The target is the C-deglycosylation enzyme beta subunit from Eubacteriales, possibly one domain of it: MDFTAFNERMVCEDKIRRYEADGIPLGYEFKLRYPTYRGAYVCNVEEMNVTVDGRRIEPRDMRFGVNGKWFLMSQIPELSTEYWFTGSKATMRILDGNGISDGKHTVKVEMKHKIPYTGYFGNYLVVDSDCEKTLDVE
The binder is a 64-residue minibinder, and its starting sequence was: MIRQLRRAIAKTAERIRRAPEPDETDVVLLSDLMVVLRRAIRRARRRRGGGGDDDDDDDDLDLQ

The two are predicted to dock like this:
């Protein structure tokens, strides 16, 4: 089965939103959908790499928002009870005190994740999913 | 920018204190503001201090 057919849905909107407080830039954010035929517990995401305009984002600058909650990337392996539904948009938030300039930015997301699929190796299949998309700042 | 960040932190902390139940959005915002402030202070300190290798002696960067 070709799981890469869902990759185009991963960066699921055309917009980046600014993340600010009282006019002070804190960073920016964009939406993600889980790139499979069904959802998964968040701990099944073994790696997530984000590149913006060719620059790798440090995991410590990333915040993952799902189910109305926010998580550090270091918390992802512990999230065995947070389910990411295929219809739910998660938010990738990037802390950057310089904010983000107007116009277009290229975002690349690379995700390594476990998919429960009983036809392969008993319990699950490890898949690398990637999506690269040019987004506009809203 | 450091003064504006301190002001935003104070306003956010006051909203959390006054609320009957803390809003997670405000708690997360306070945490992120503190990270951005700490980075701004370190940047300003480097400009004043010149080019020392200061640094890696304190592994708990998020608490300073």
């Amino acid at each position: 089965m070709d799981f890469t057919a869902f990759n185009e849905r991963m960066v699921c909107e055309d917009k980046i939103r600014r993340y600010e407080a009282d006019g002070i830039p804190l960073g920016y954010e964009f939406k993600l959908r889980y790139p499979t035929y069904r959802g998964a517990y968040v701990c099944n995401v073994e790696e997530m790499n984000v590149t913006v305009d060719g620059r790798r984002i440090e995991p410590r600058d990333m915040r993952f928002g799902v189910n109305g909650k926010w998580f550090l990337m270091s918390q992802i392996p512990e999230l065995s009870t947070e389910y990411w539904f295929t219809g739910s948009k998660a938010t990738m938030r990037i802390l950057d005190g310089n904010g983000i300039s107007d116009g277009k930015h290229t975002v690349k997301v690379e995700m390594k994740h476990k998919i429960p699929y009983t036809g392969y190796f008993g319990n699950y299949l490890v898949v690398d999913s990637d999506c690269e998309k040019t987004l506009d700042v809203e | 920018m450091i003064r504006q960040l301190r002001r935003a932190i104070a306003k956010t902390a006051e909203r959390i204190r006054r609320a009957p139940e803390p809003d997670e959005t405000d708690v997360v915002l306070l945490s992120d503001l503190m990270v951005v402030l700490r980075r701004a202070i370190r940047r300003a300190r480097r400009r004043r201090g010149g080019g020392g290798d200061d640094d890696d002696d304190d592994d708990d960067l998020d608490l300073q």

The site on the target combines strands, loops and a short helical stretch. Y19, A21, I24, P25 and L26 offer a largely hydrophobic surface, with W70 and L95 also exposed to the binder. Charged groups surround them: D22, D61 and D96 are acidic, while R60, R63, K69 and R93 are basic.

The starting binder met this site with two helices. On helix 1, Q4 and L5 rested against I24, and K11 formed a salt bridge with D22. On helix 2, V28 sat against W70, L29 against Y19 and A21, L33 and V36 against L26, and V35 against L95. D32 hydrogen-bonded to Y19 and formed a salt bridge with R63, while R39 paired with D61 despite the nearby like charge of R60. Everything here is computed, not measured: a structure prediction model supplied the poses, and its scoring of the interface decided whether each change was called a gain or a loss.

The first round tested L5F/V36L. In the starting binder, L5 lay against the target's I24 and V36 against its L26. The double replacement scored about level with the start, which stayed the running best. F5 still met I24, and L36 still met L26. Both replacements kept a hydrophobic side chain on a hydrophobic neighbor, which probably explains the small effect.

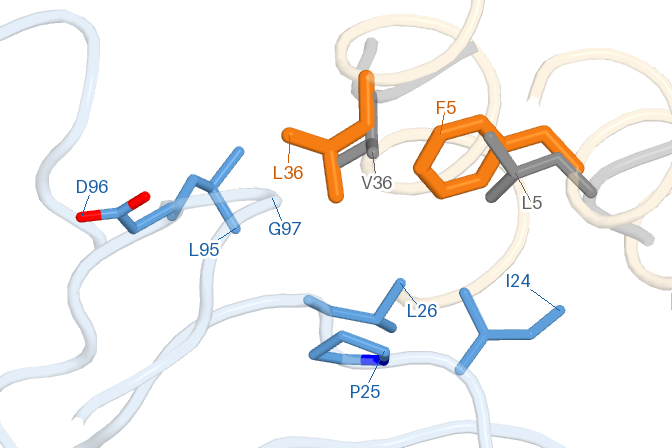
Close-up of L5F and V36L near target residues I24, L26 and L95, with old side chains in gray, new ones in orange and the target in blue. Throughout, dashed lines are the polar contacts of just the one model drawn; the text counts only contacts that most of the models share.

The next round, L5F/V36K, kept the same change at position 5 but put lysine at position 36, where V36 had touched L26. It scored far below the running best, which was unchanged. The model no longer placed the binder with confidence, so no new contacts can be read. Because the previous round differed only at position 36, the drop traces to lysine rather than leucine there. A charged side chain probably suits the greasy surroundings of L26 poorly.

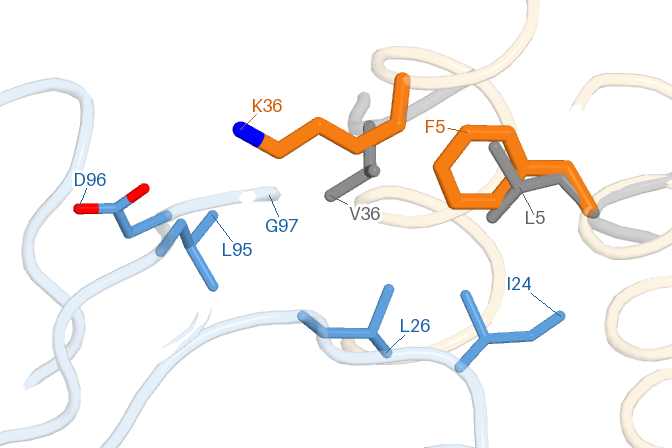
Close-up of L5F and V36K near target residues I24, L26 and L95.

Q4M/V36M came next. Q4, a polar residue on helix 1, had rested against I24, and V36 on helix 2 against L26. This pair scored above the running best and took its place, so M4 and M36 were both carried forward. Each methionine touched the same target residue as its predecessor. The likely benefit is more hydrophobic surface against I24 and L26, although the round cannot show how much each replacement contributed.

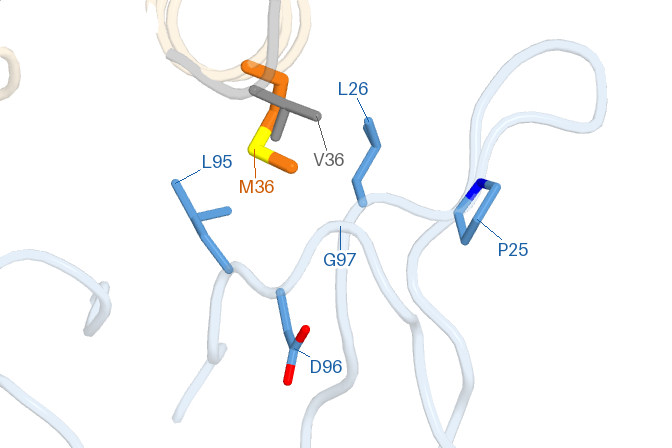
Close-up of V36M near target residues P25, L26 and L95.

D32A/Q64N followed. In the new running best, D32 hydrogen-bonded to Y19, touched L95 and formed salt bridges with R63 and R93; Q64, in the C-terminal tail, only grazed L72. The pair is predicted to weaken binding, and the running best stood. A32 kept contact with Y19 alone, N64 had no steady partner, and the binder's L29 lost its contact with Y19. The main cause is probably the missing negative charge opposite two arginines, since Q64 had contributed little.

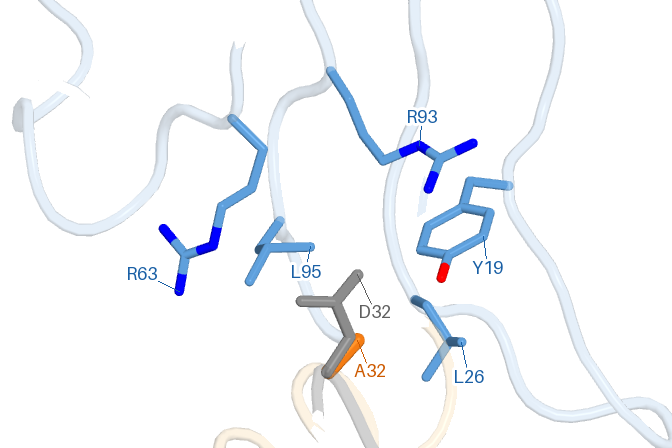
Close-up of D32A near target residues Y19, R63, R93 and L95.

In the following round, V28L/V35S altered two positions on helix 2. V28 had sat against W70, and V35 had made slight contact with R63 and L95. The variant scored far below the running best, which was kept. Its pose was too uncertain to give contacts. Serine is more polar than valine and may suit the area near L95 less well, but the two replacements were not tested apart.

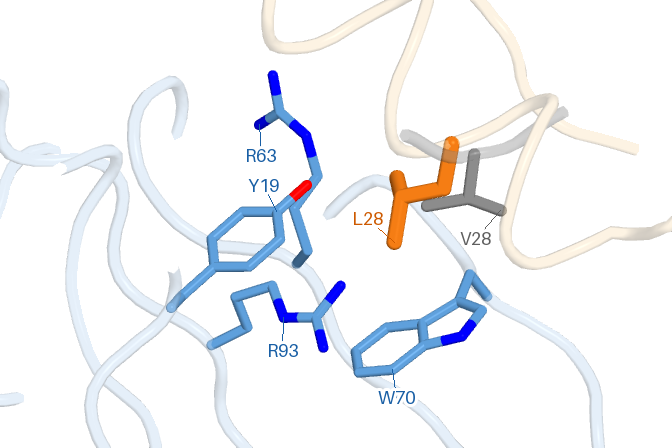
Close-up of V28L near target residues Y19, R63, W70 and R93.

Four replacements were then made together: L5F/D32E/R39F/D57L. L5 had touched I24, D32 had bonded with Y19, R63 and R93, R39 had formed its salt bridge with D61, and D57 in the tail had lightly touched R60. Binding is predicted to be much weaker, so none of the four was retained. Again the model gave no reliable placement. F39 cannot supply the positive charge that R39 offered D61, which may be part of the reason, but the group leaves the blame undivided.

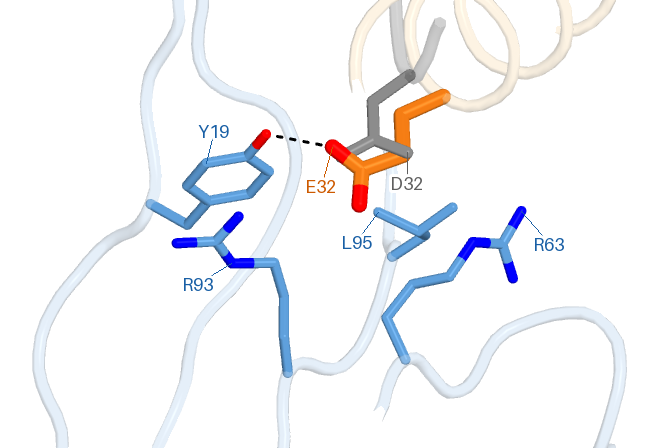
Close-up of D32E near target residues Y19, R63, R93 and L95.

M1A/A8K/K11R/R39Q came next. M1 and A8 had made only light contact around I24, with A8 also near D22; K11 had held a salt bridge with D22, and R39 one with D61. This variant fell far short of the running best, which remained in place. No contacts could be assigned with confidence. K11R preserved the positive charge, whereas R39Q removed one facing D61, so the latter is a plausible contributor, though not an isolated one.

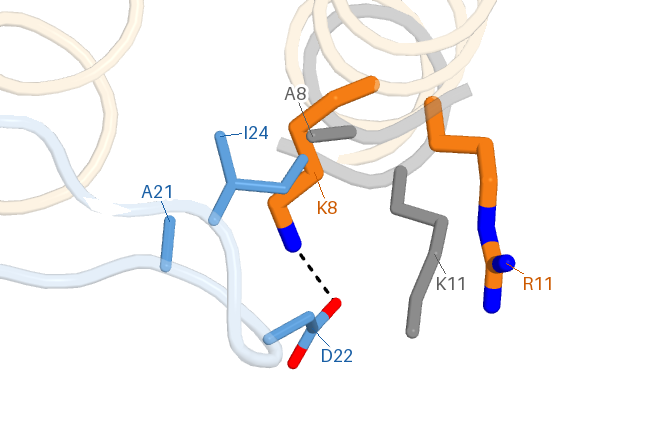
Close-up of A8K and K11R near target residues A21, D22 and I24.

The next combination was L5M/E24L/L29Y/D58E. L5 had rested on I24 and L29 on Y19 and A21, while E24 had lightly touched G68, K69 and W70, and D58 had brushed R60. The score dropped far below the running best, and the design was not adopted. With the predicted pose unreliable, the contacts do not explain which of the four replacements mattered.

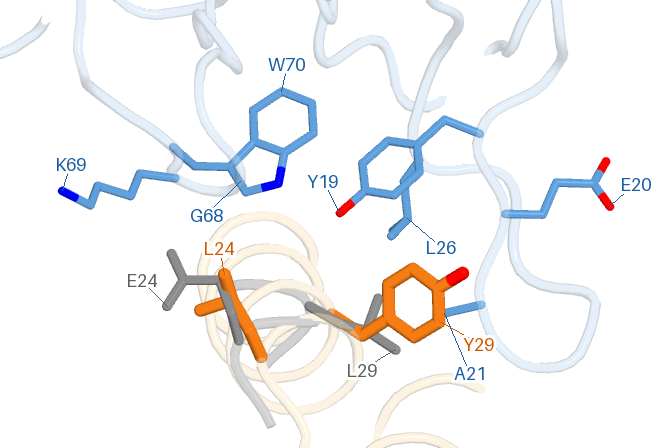
Close-up of E24L and L29Y near target residues Y19, A21, K69 and W70.

M1Q/L5Y/E24D/R39P followed. M1 had made a slight contact with I24 and L5 a fuller one; E24 had lain near G68, K69 and W70, and R39 had been paired with D61. A large loss of binding was predicted, leaving the running best as it was. The interface could not be placed confidently. Proline at position 39 removes the charge that faced D61 and fits poorly within a helix, so it is a reasonable suspect among the four.

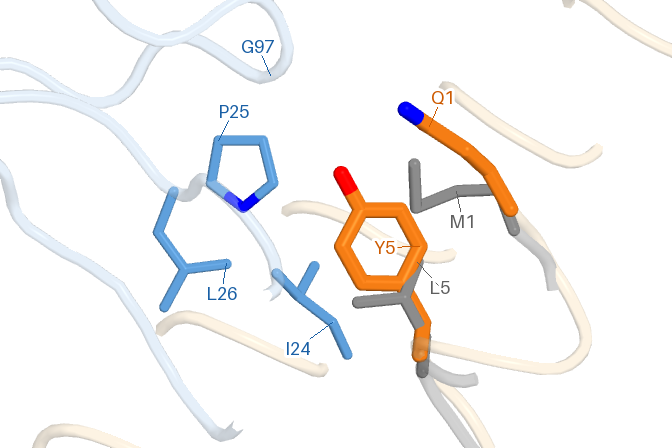
Close-up of M1Q and L5Y near target residues I24, P25, L26 and G97.

Another set of four was M4Q/D32L/M36V/D60A. M4 and M36 had covered I24 and L26, D32 had engaged Y19, R63 and R93, and D60 in the tail had sat near D61, a residue of like charge. The result was far below the running best, which did not change. No dependable pose emerged. Replacing D32 with leucine takes away a negative charge from beside two arginines, which may have contributed, but two of the other replacements also reversed the earlier methionine changes.

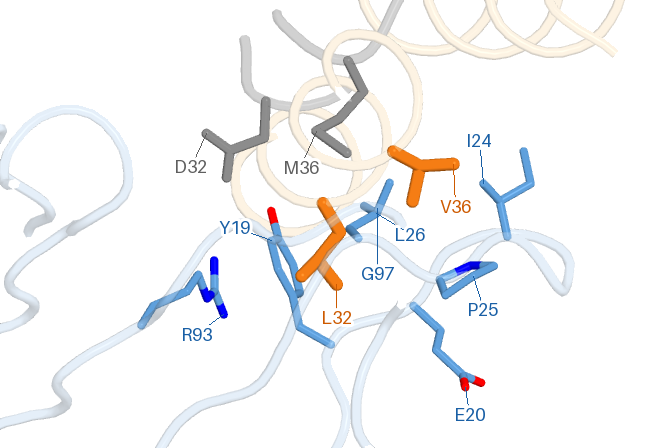
Close-up of D32L and M36V laid onto the earlier design's pose, near target residues Y19, L26 and R93.

M1Y/A8H/L29F/D57W introduced four aromatic residues. M1 had grazed I24, A8 had lightly touched D22 and I24, L29 had rested on Y19 and A21, and D57 had brushed R60. The variant scored below the running best and was set aside. Y1 now touched I24 and P25 and hydrogen-bonded to the backbone of P25; H8 reached A21 and D22; F29 added L26 to its contacts; W57 had no steady partner. Meanwhile L5 lost its contact with I24. The bulkier side chains may have displaced it, so the added contacts brought no net gain.

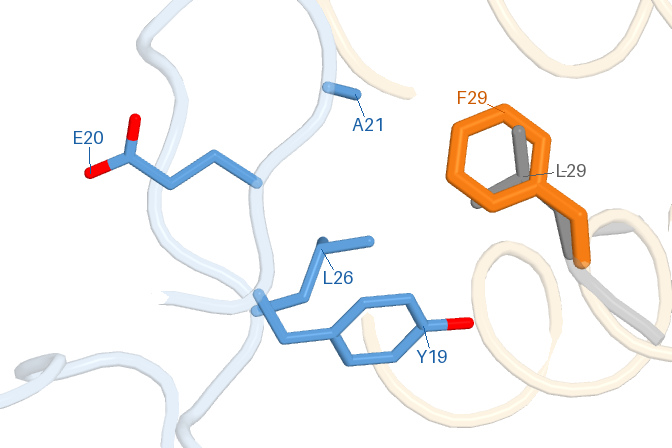
Close-up of L29F near target residues Y19, A21 and L26.

The next round tested E24H/V28A/L61I/D62P. E24 had made light contact near K69 and W70, V28 had sat against W70, and L61 and D62 in the tail had no steady contact. This set is predicted to strengthen binding and became the running best, with all four replacements carried forward. H24 now rested on K69, A28 still met W70, and A8 gained contact with D22; I61 and P62 touched nothing steadily. Swapping the acidic E24 for histidine and trimming position 28 were the changes at the interface, but the contacts do not show which produced the gain.

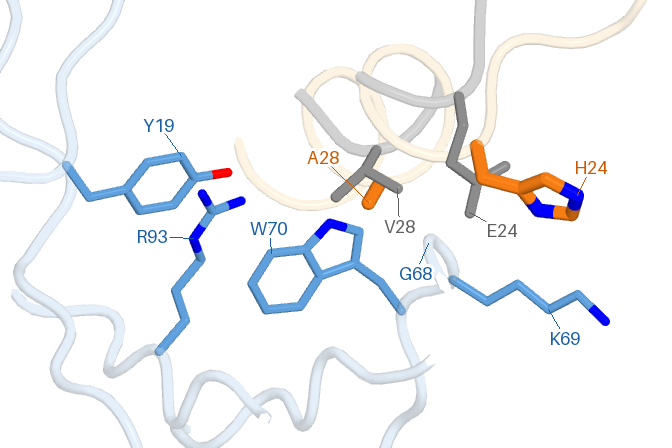
Close-up of E24H and V28A near target residues G68, K69 and W70.

D32N/M36F returned to the middle of helix 2. In the current running best, D32 hydrogen-bonded to Y19, touched L95 and formed a salt bridge with R63, while M36 covered L26. The pair scored far below that design, which was retained. N32 still hydrogen-bonded to Y19 and R63, and F36 spread across L26, L95, D96 and G97. Asparagine is neutral, so the lost charge pairing with R63 may have outweighed the wider contact, though the bulk of F36 could also have mattered.

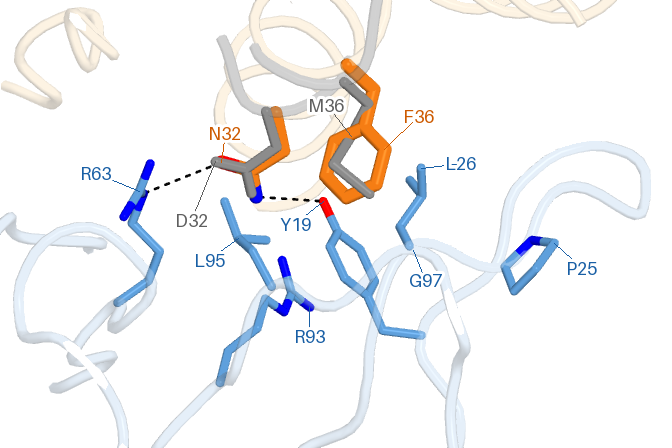
Close-up of D32N and M36F near target residues Y19, L26, R63 and L95.

K11F/A28R was tried next. K11 had held its salt bridge with D22, and A28 had rested on W70. Predicted binding fell sharply, and the running best was kept. F11 found no steady partner, while R28 touched W70 and R63; A8 also lost its contact with D22. Charge offers a likely explanation at both sites: the pairing with D22 disappeared, and a new positive group was set beside R63.

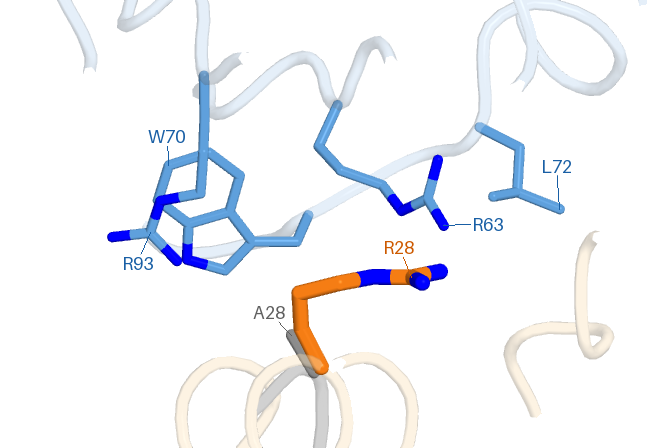
Close-up of A28R near target residues R63, W70 and R93.

L5V/H24R/L33A/R39V changed both helices. L5 had rested on I24, H24 on K69 and L33 on L26, while R39 had paired with D61. The combination scored far below the running best and was dropped. The binder shifted in its predicted pose: V5 and A33 made only slight contact with I24 and L26, R24 met the like-charged K69, and V39 had no steady partner. K11 and R15 now engaged D22, and A8 moved from D22 to A21. The smaller hydrophobic residues at positions 5 and 33 probably gave up useful coverage, but they changed alongside two others.

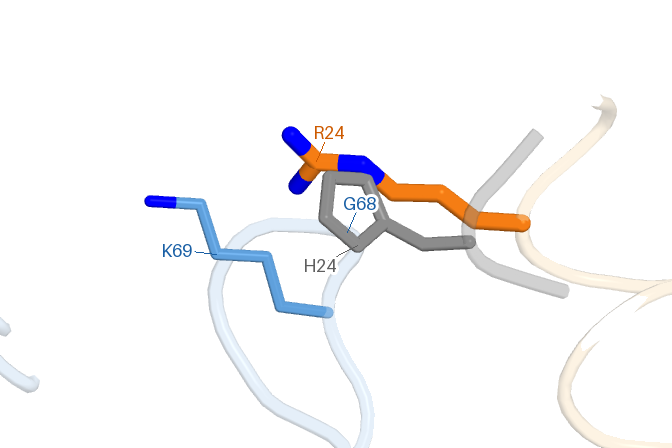
Close-up of H24R near target residues G68 and K69.

The following round paired A8D/R39N. A8 had touched D22, and R39 had formed the salt bridge with D61. The variant is predicted to bind less well than the running best, which held its place. D8 still touched D22 but brought a like charge to it, N39 had no steady contact, and L29 lost A21. The neutral asparagine leaves D61 without its partner, a likely part of the loss; the repulsion near D22 may be another.

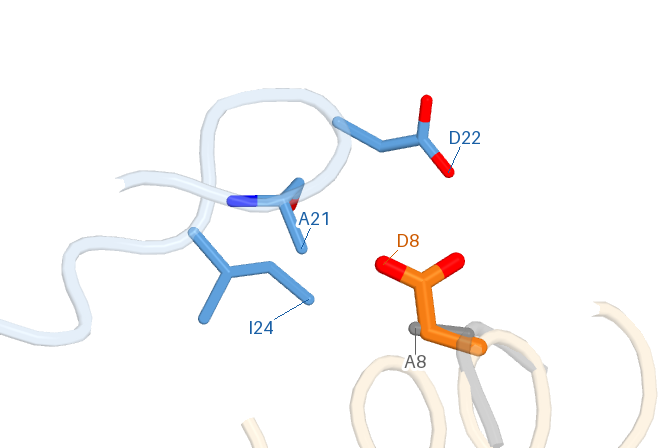
Close-up of A8D near target residues A21, D22 and I24.

L5F/A8E revisited helix 1, where L5 had met I24 and A8 had met D22. The score was about the same as that of the running best, so neither replacement was adopted. F5 kept I24, and E8 touched A21, D22 and I24 despite carrying the same sign of charge as D22; L29 again lost A21. The longer reach of glutamate may have offset that unfavorable charge. An acidic residue at position 8 is therefore not necessarily costly here.

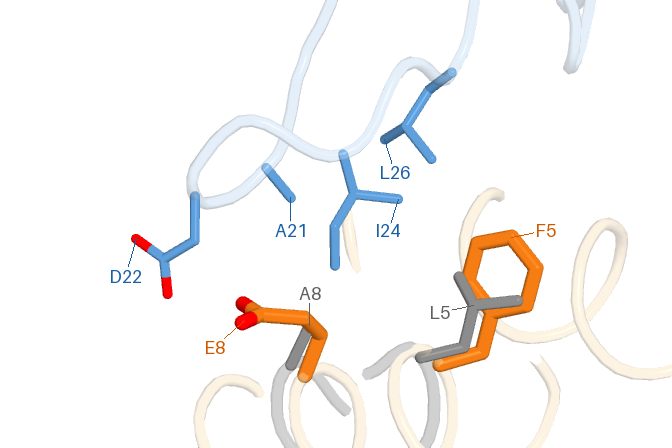
Close-up of L5F and A8E near target residues A21, D22 and I24.

M4L/L29I exchanged two hydrophobic residues for others. M4 had rested on I24, and L29 on Y19 and A21. No meaningful change in predicted binding followed, and the running best was left alone. L4 still met I24; I29 kept Y19 but not A21, which L33 now touched instead. The similar size and hydrophobicity of the new residues probably account for the tie.

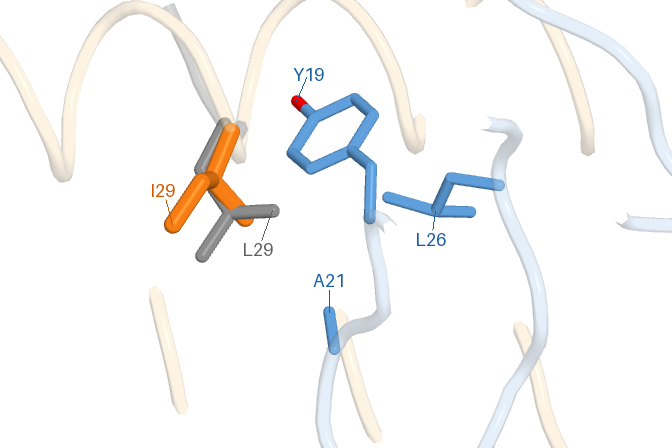
Close-up of L29I near target residues Y19, A21 and L26.

D32T/R39K then altered both charged positions on helix 2. D32 had bonded with Y19 and R63 and touched L95, and R39 had paired with D61. The pair scored below the running best, which was not replaced. K39 kept the salt bridge with D61, but T32 only made contact with Y19, L26 and L95. M36 gained L95, D96 and G97, whereas A8 lost D22 and L29 lost Y19. Since the pairing at position 39 survived, the missing negative charge at position 32 is the likelier cause.

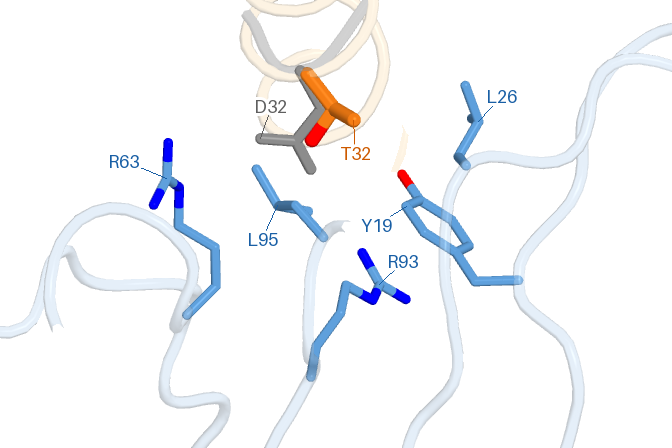
Close-up of D32T near target residues Y19, R63, R93 and L95.

The overall best design was therefore the one carrying Q4M, V36M, E24H, V28A, L61I and D62P, and it scored far above the starting binder: MIRMLRRAIAKTAERIRRAPEPDHTDVALLSDLMVMLRRAIRRARRRRGGGGDDDDDDDDIPLQ

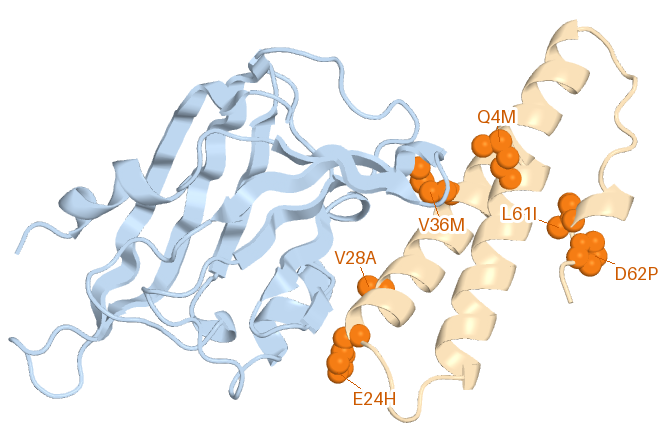
The whole final complex, with the target in pale blue, the binder in pale orange and the side chains that differ from the start shown as orange spheres.

For this target, the predictions favor a hydrophobic core flanked by well-placed charges. On the binder, positions 4 and 5 face I24, and positions 33 and 36 face L26; all four call for hydrophobic side chains. Methionine and leucine scored alike at position 4 when leucine came with L29I, and phenylalanine was tolerated at position 5 in two rounds. Position 36 gives the clearest warning: lysine was much worse than leucine in otherwise identical designs. More bulk there is not plainly better, since phenylalanine arrived with a large loss, although D32N accompanied it.

At position 32, the predictions favor aspartate, which can meet Y19 and R63 together. Alanine, glutamate, leucine, asparagine and threonine all appeared in weaker designs. Glutamate's presence on that list suggests that negative charge alone may not suffice, but every one of these replacements had company. Arginine at position 39 has similar support: all six alternatives tried came with losses, including lysine, which kept the salt bridge with D61. Lysine at position 11 suits D22, though its two alternatives were also tested only in combination.

Near W70 and K69, the best design uses alanine at position 28 and histidine at position 24. Their separate contributions are unknown, but arginine at either position coincided with a large loss and sat near a like charge on the target. At position 29, leucine and isoleucine both look acceptable, while the aromatic replacements appeared only in weaker combinations. The safest course by these predictions is to keep the hydrophobic contacts with I24 and L26, preserve the charge pairs with D22, R63 and D61, and avoid placing positive charge beside L26, R63 or K69. Extra contacts alone are a poor guide, since several variants gained them and still scored lower.